# Fitting a nanobody to a HigA antitoxin

A surface that mixes oily and polar groups poses two chemical problems at once. A binder has to cover the nonpolar side chains while replacing the hydrogen bonds that their polar neighbors lose when water is displaced. The target here, an addiction module antidote protein of the HigA family from Pseudomonadota, presented such a mixture across its helices and loops.

Target sequence: MRATTDQWNPHWAVHPGEHLAACIGSHGLSRERFARVADIPVETIDAIIGGQHPITLDIAVRIERSLGIMPDLWFILQSKWHRQQKAS

The binder was a 121-residue nanobody with three binding loops, CDR1, CDR2 and CDR3.

Starting sequence: QVQLVESGGGVVQPGRSLRLSCAASGFVSNILQSGWYRQAPGKQRELVARISSSGSNTNYADSVKGRFTISRDNSKNTMYLQMNSLKPEDTAVYYCAALQSLIGFETTVHWGQGTQVTVSS

All structures and binding outcomes described here were computed, and none was measured. Residues are numbered sequentially along each chain, without an antibody numbering scheme, and belong to the binder unless identified as the target's. Each variant was built on and compared with the template, the best design up to that point.

## The three binding loops

The first variant, Q33N+S101L, shortened an amide side chain in CDR1 and replaced a CDR3 serine with leucine. The starting design had no reliable modelled position on the target, so neither old residue had known partners. The model suggested that the pair left affinity lower than before. The variant could not be placed reliably either, and no contact explained the loss.

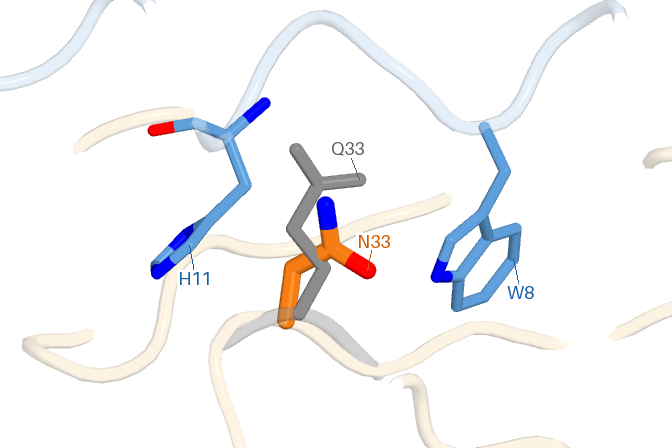
Q33N is shown near target W8 and H11, with the old binder laid onto the new pose, the old side chain gray, the new one orange and target residues blue. In every panel, a dashed line is a polar contact in that particular model; the discussion ignores those that don't recur across predictions.

N57Q+T108Y+V109G lengthened a CDR2 amide and put an aromatic ring beside a glycine in CDR3, again at positions without assignable contacts. The predicted effect on binding, judged against the template, was a reduction. The nanobody's position remained uncertain, and the cost could not be traced to any one substitution.

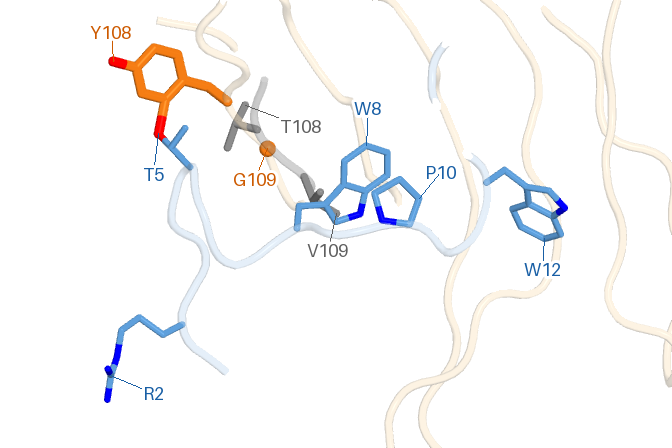
T108Y and V109G are shown with target R2, T5, W8, P10 and W12.

S101Q replaced the CDR3 serine, whose partners were unknown, with a longer polar side chain. Binding was predicted to hold. Glutamine can reach more distant hydrogen-bond partners than serine, but on its own it produced no well-defined complex.

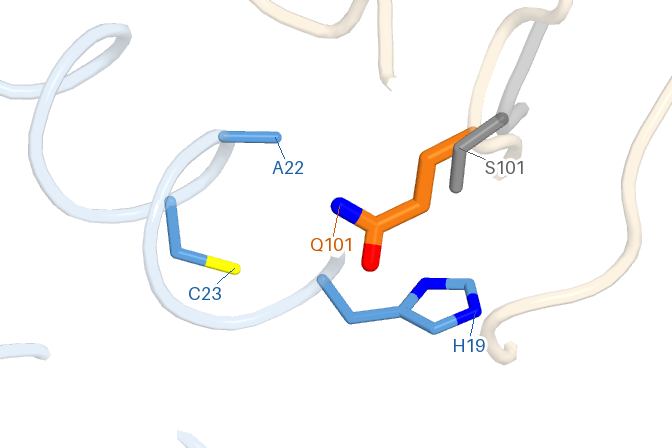
S101Q is shown with target H19, A22 and C23.

N30S+T107E+V109G shortened a CDR1 side chain, added a negative charge to CDR3 and removed a nearby valine side chain. None of the old residues had established contacts. For this variant, binding was expected to be on par with the template's. Its placement stayed unresolved, and the tie could have concealed opposing effects.

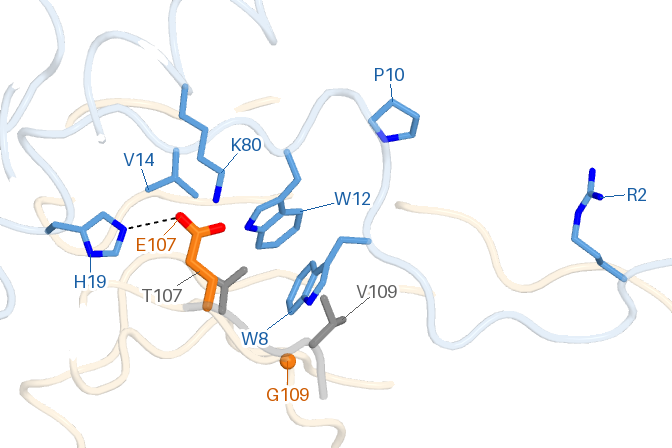
T107E and V109G are shown with target residues including W8, W12, H19 and K80.

## CDR2 and CDR3

S53N exchanged a CDR2 hydroxyl with no known partner for an amide. The computed affinity held steady. The nanobody still lacked a dependable orientation, and the starting design remained the template.

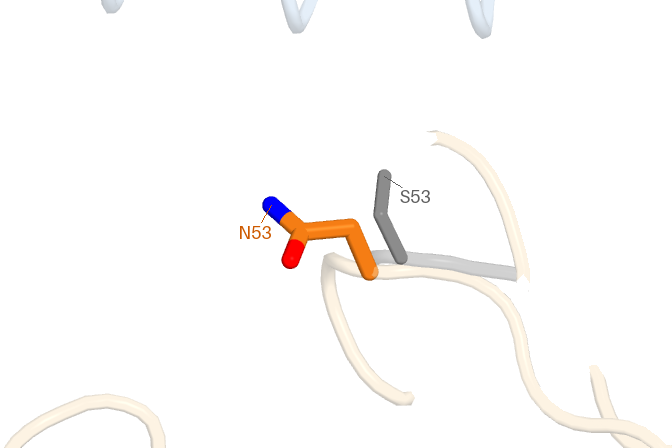
S53N is shown with no target residue close enough to be drawn.

N30S+N57S+L99V+S101D shortened a side chain in each loop and placed a carboxylate at position 101, all without known contacts to compare. The predicted effect was weaker binding. With no trustworthy structure, neither the lost bulk nor the added charge could be singled out.

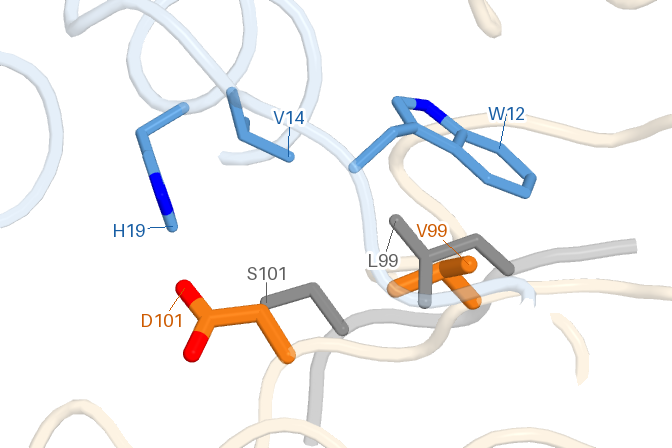
L99V and S101D are shown with target W12, V14 and H19.

S53N+S101Q+T108Y brought together three previously tried substitutions, at positions whose contacts were still undefined. The model suggested that they left affinity higher than before, and the variant became the template.

The complex was now clear enough to read. Q101 hydrogen-bonded to the backbone and side chain of target H19, in a helix, while Y108 lay against target R2. N53 had no lasting contact. An amide can both donate and accept hydrogen bonds, and an aromatic face is a good partner for arginine, so these contacts made chemical sense. Yet S53N and S101Q had each been neutral alone, and T108Y had belonged to a losing set. The gain could be credited only to the combination.

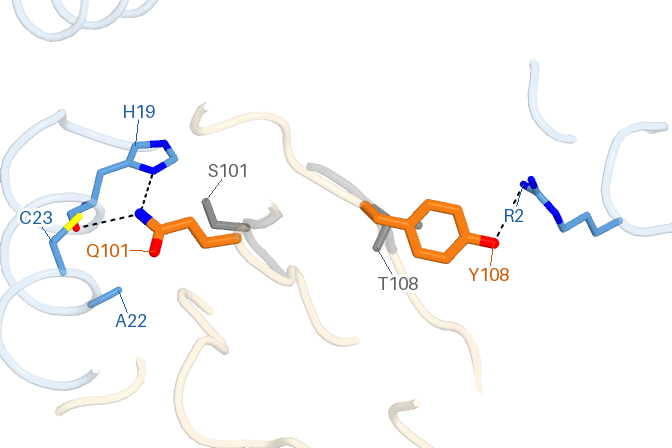
S101Q and T108Y are shown with target R2, H19, A22 and C23.

E106S+T107Y altered adjacent CDR3 residues, of which E106 had no persistent partner and T107 only grazed target H19. The predicted effect on binding was a large reduction. The model could no longer place the nanobody with confidence. A tyrosine may have been too bulky beside target H19, although the loss of the neighboring charge could also have mattered.

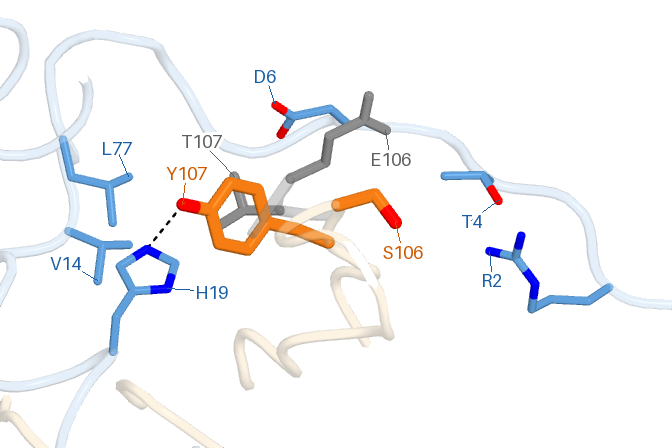
E106S and T107Y are shown with target residues including V14, H19 and L77.

A97M+L99V changed two residues near the start of CDR3, both of which rested against target W12. Modelled binding worsened, and the placement again became uncertain. Lengthening one side chain while shortening the other may have spoiled the fit around the tryptophan, since nonpolar surfaces must also match in shape.

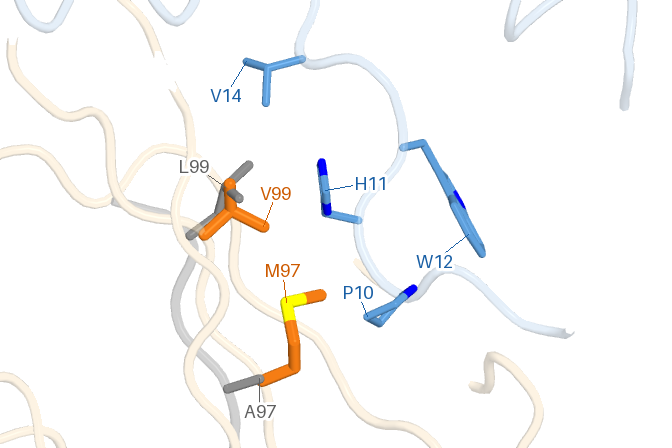
A97M and L99V are shown with target P10, H11, W12 and V14.

A97Y+T107E replaced the alanine against target W12 and the threonine that grazed target H19. Binding was expected to be stronger than the template's, and both substitutions were carried forward.

The nanobody shifted on the target. Y97 met target P10, while E107 lay along target V14 and H19, hydrogen-bonded to that histidine and formed a salt bridge with target K80. Glutamate plausibly suited this spot because it carries a charged tip on a short nonpolar stem. Elsewhere, Q33 gave up its packing on target W12 and its hydrogen bond to target E18, roles taken over by L47 and S52 respectively. Either substitution, or the rearrangement as a whole, could have supplied the benefit.

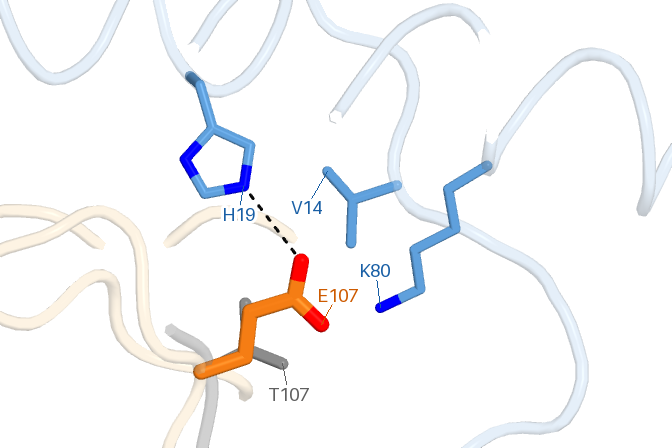
T107E is shown with target V14, H19 and K80.

N57Q+L102G+E106T+V109G changed four lightly engaged positions. In CDR2, N57 brushed target E18 and G50. In CDR3, V109 brushed target A3, while L102 and E106 had no steady partners. The predicted affinity improved, and all four substitutions entered the template.

The new residues also made only glancing contacts: Q57 with target H15, T106 with target H19, and G109 with target R2, A3 and W8. G102 remained unengaged. However, L47 gained packing against target H11, and binder H110 against target R2. The glycines may have let CDR3 adopt a better-fitting shape, but the direct contacts explained little.

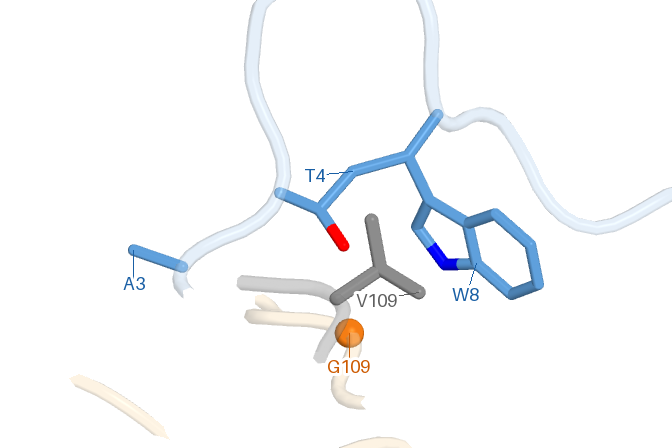
V109G is shown with target A3, T4 and W8.

E107M+G109L put nonpolar side chains at two CDR3 positions. E107 had packed against target V14 and H19 and hydrogen-bonded to the latter, while G109 had skimmed target R2, A3 and W8. The expected effect was much weaker binding, and no dependable complex emerged. Methionine could not reproduce the carboxylate's hydrogen bonding, and leucine needed more room than glycine, so either could have been responsible.

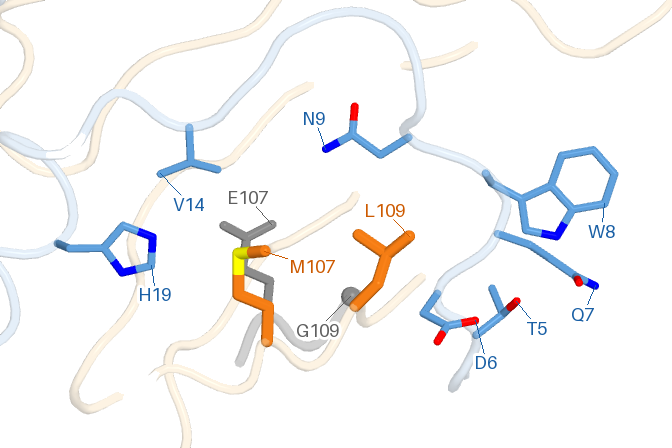
E107M and G109L are shown with target residues including W8, N9, V14 and H19.

## CDR1 and the contacts around target H19

N30F+Q33V+N59R+Q101W involved all three loops. N30 had rested on target A22, Q33 had lightly touched target W12 and V14, and N59 had packed against target W12. Q101 had hydrogen-bonded to target H19 and lain against target H19 and A22. The model suggested that these substitutions left affinity far lower than before, with no reliable binding orientation. Replacing the amides probably disturbed both hydrogen bonding and shape, although the damage could not be divided among them.

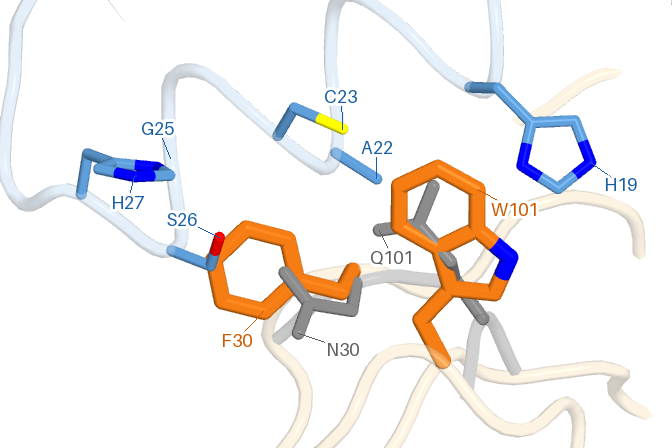
N30F and Q101W are shown near target H19, A22, C23 and S26, with the variant laid onto the earlier design's pose.

Q101P changed only the glutamine that hydrogen-bonded to target H19 and packed against target H19 and A22. Judged against the template, the computed effect on binding was a reduction.

Proline kept the contact with target A22 but lost those with target H19. The nanobody moved, bringing S29 against target G25, N30 into a hydrogen bond with target S26, and Q33 against target W12. Meanwhile, L47 left target H11 and W12, and F105 left target H19. This single substitution supported a role for the glutamine's hydrogen bonds, though proline's constraint on the backbone may have added to the cost.

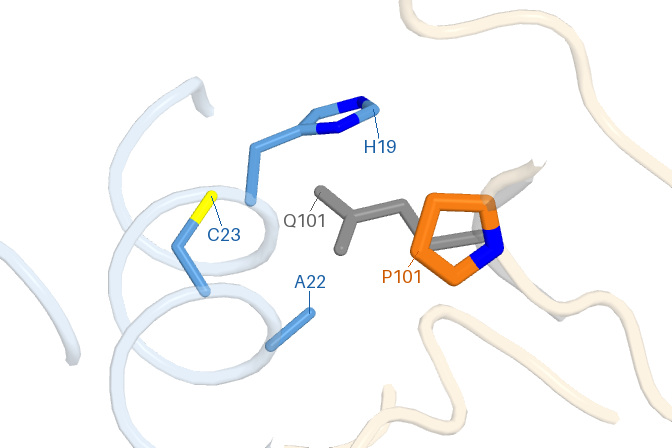
Q101P is shown with target H19, A22 and C23.

S34T added a methyl group to a CDR1 residue that had no sustained contact with the target. Binding was predicted to improve, and the substitution was kept. T34 made no steady contact either, but its neighbor Q33 now packed against target V14, while W111 lost its packing on target R2. The benefit was presumably indirect, perhaps because the branched threonine steadied the backbone that presented Q33.

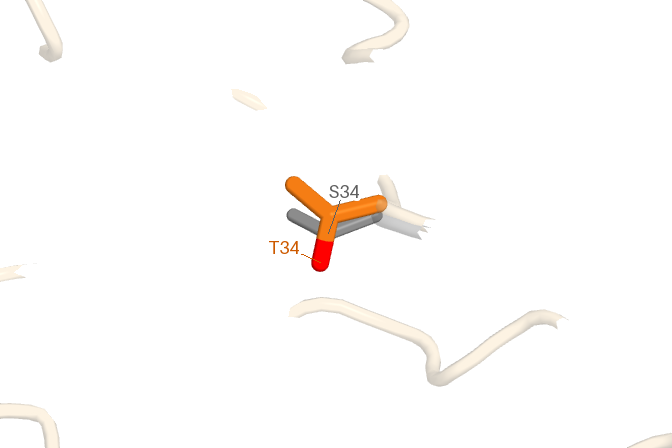
S34T is shown with no target residue near enough to be drawn.

## The base of CDR3 and the neighboring loops

N30S+Y97A trimmed a CDR1 residue that skimmed target A22 and S26 and removed the CDR3 ring that by now rested on target W8. Binding was expected to be weaker than the template's.

S30 still brushed target A22, and A97 still packed against target W8, as Q33 now did too. However, Q33 lost a hydrogen bond to the backbone of target W12, and L47 and L99 lost their packing on target H11. A larger residue at position 97 may have supported these surrounding contacts, but a contribution from N30S could not be excluded.

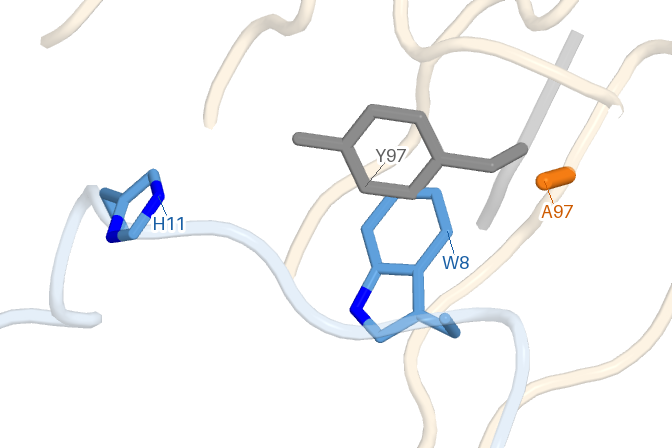
Y97A is shown with target W8 and H11.

Y97R replaced the same tyrosine, lying against target W8, with a flexible, positively charged side chain. The modelled affinity improved, and this variant became the template.

R97 itself only grazed target N9, but the nanobody settled differently. S29 met target G25, Q33 packed against target W12, and R50 hydrogen-bonded to the backbone of target P10. In exchange, L32 lost its packing on target V14, and L47 on target H11 and W12. The arginine formed no salt bridge with the target, so its advantage more probably came from the repositioning.

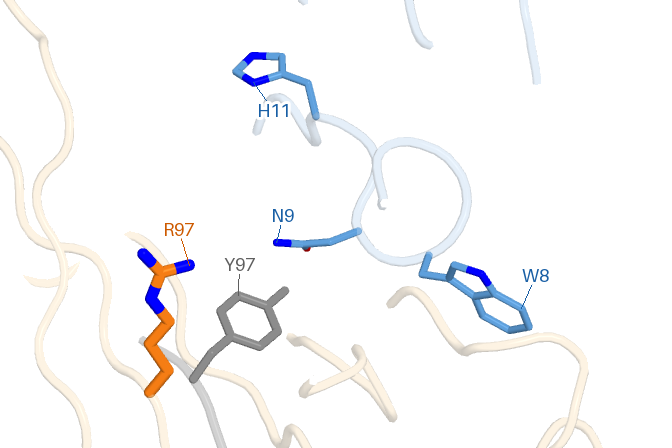
Y97R is shown with target W8, N9 and H11.

S56T enlarged a CDR2 serine that lightly touched target E18 and G50. The predicted effect was that binding became neither stronger nor weaker, and the template was retained. T56 packed against target G50, while L47 gained a backbone-to-backbone hydrogen bond with target W8 and packing on target P10. Added contacts thus did not guarantee a better prediction.

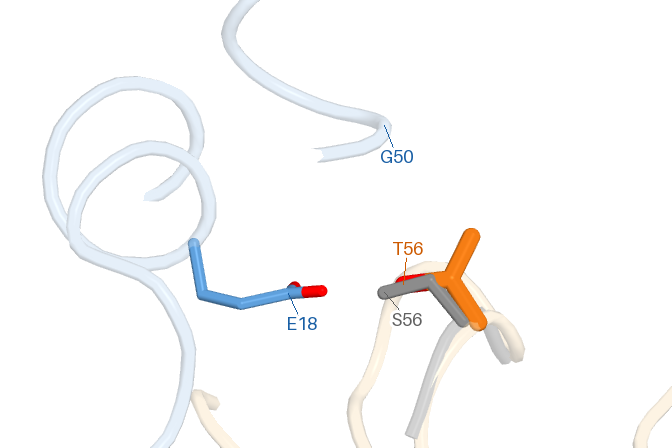
S56T is shown with target E18 and G50.

## The whole interface

The best design overall was the Y97R variant, which differed from the start by S34T+S53N+N57Q+A97R+S101Q+L102G+E106T+T107E+T108Y+V109G. It was predicted to bind far better than the starting nanobody, and its interface was modelled with confidence.

Final sequence: QVQLVESGGGVVQPGRSLRLSCAASGFVSNILQTGWYRQAPGKQRELVARISNSGSQTNYADSVKGRFTISRDNSKNTMYLQMNSLKPEDTAVYYCRALQQGIGFTEYGHWGQGTQVTVSS

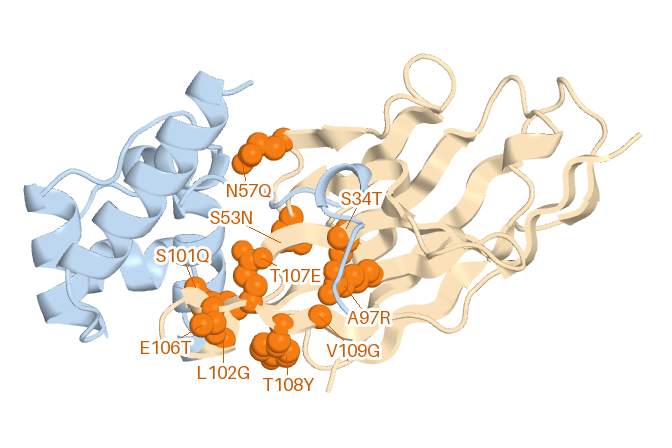
The final complex is shown with the target pale blue, the binder pale orange and the side chains that differ from the start as orange spheres.

The predictions favored a binder that covered the target's nonpolar patches and supplied hydrogen bonds beside them. The aromatic F105 lay against target H19, C23, I69, L73, W74 and L77. Q33, R50, Q57 and N59 gathered around target W12, with R50 hydrogen-bonding to the backbone of target P10, and Q57 to that of target A13 and H15. The small polar S52 and S54 hydrogen-bonded to target E18. Further packing came from L32 on target E18 and H19, S29 on target G25, and framework Y37 on target N9. Several of these residues, including F105, were never varied, so their importance was inferred from the modelled structure alone.

Single substitutions favored glutamine over proline at position 101, where the amide hydrogen-bonded to target H19. They also favored threonine at 34 and arginine at 97, both apparently acting indirectly. Glutamine at 57, glutamate at 107, tyrosine at 108 and glycines at 102 and 109 were supported only in combinations. With the same caution about grouped substitutions, the predictions argued against shortening L99, against returning to alanine at 97, and against bulky nonpolar or aromatic side chains at 101, 107 and 109.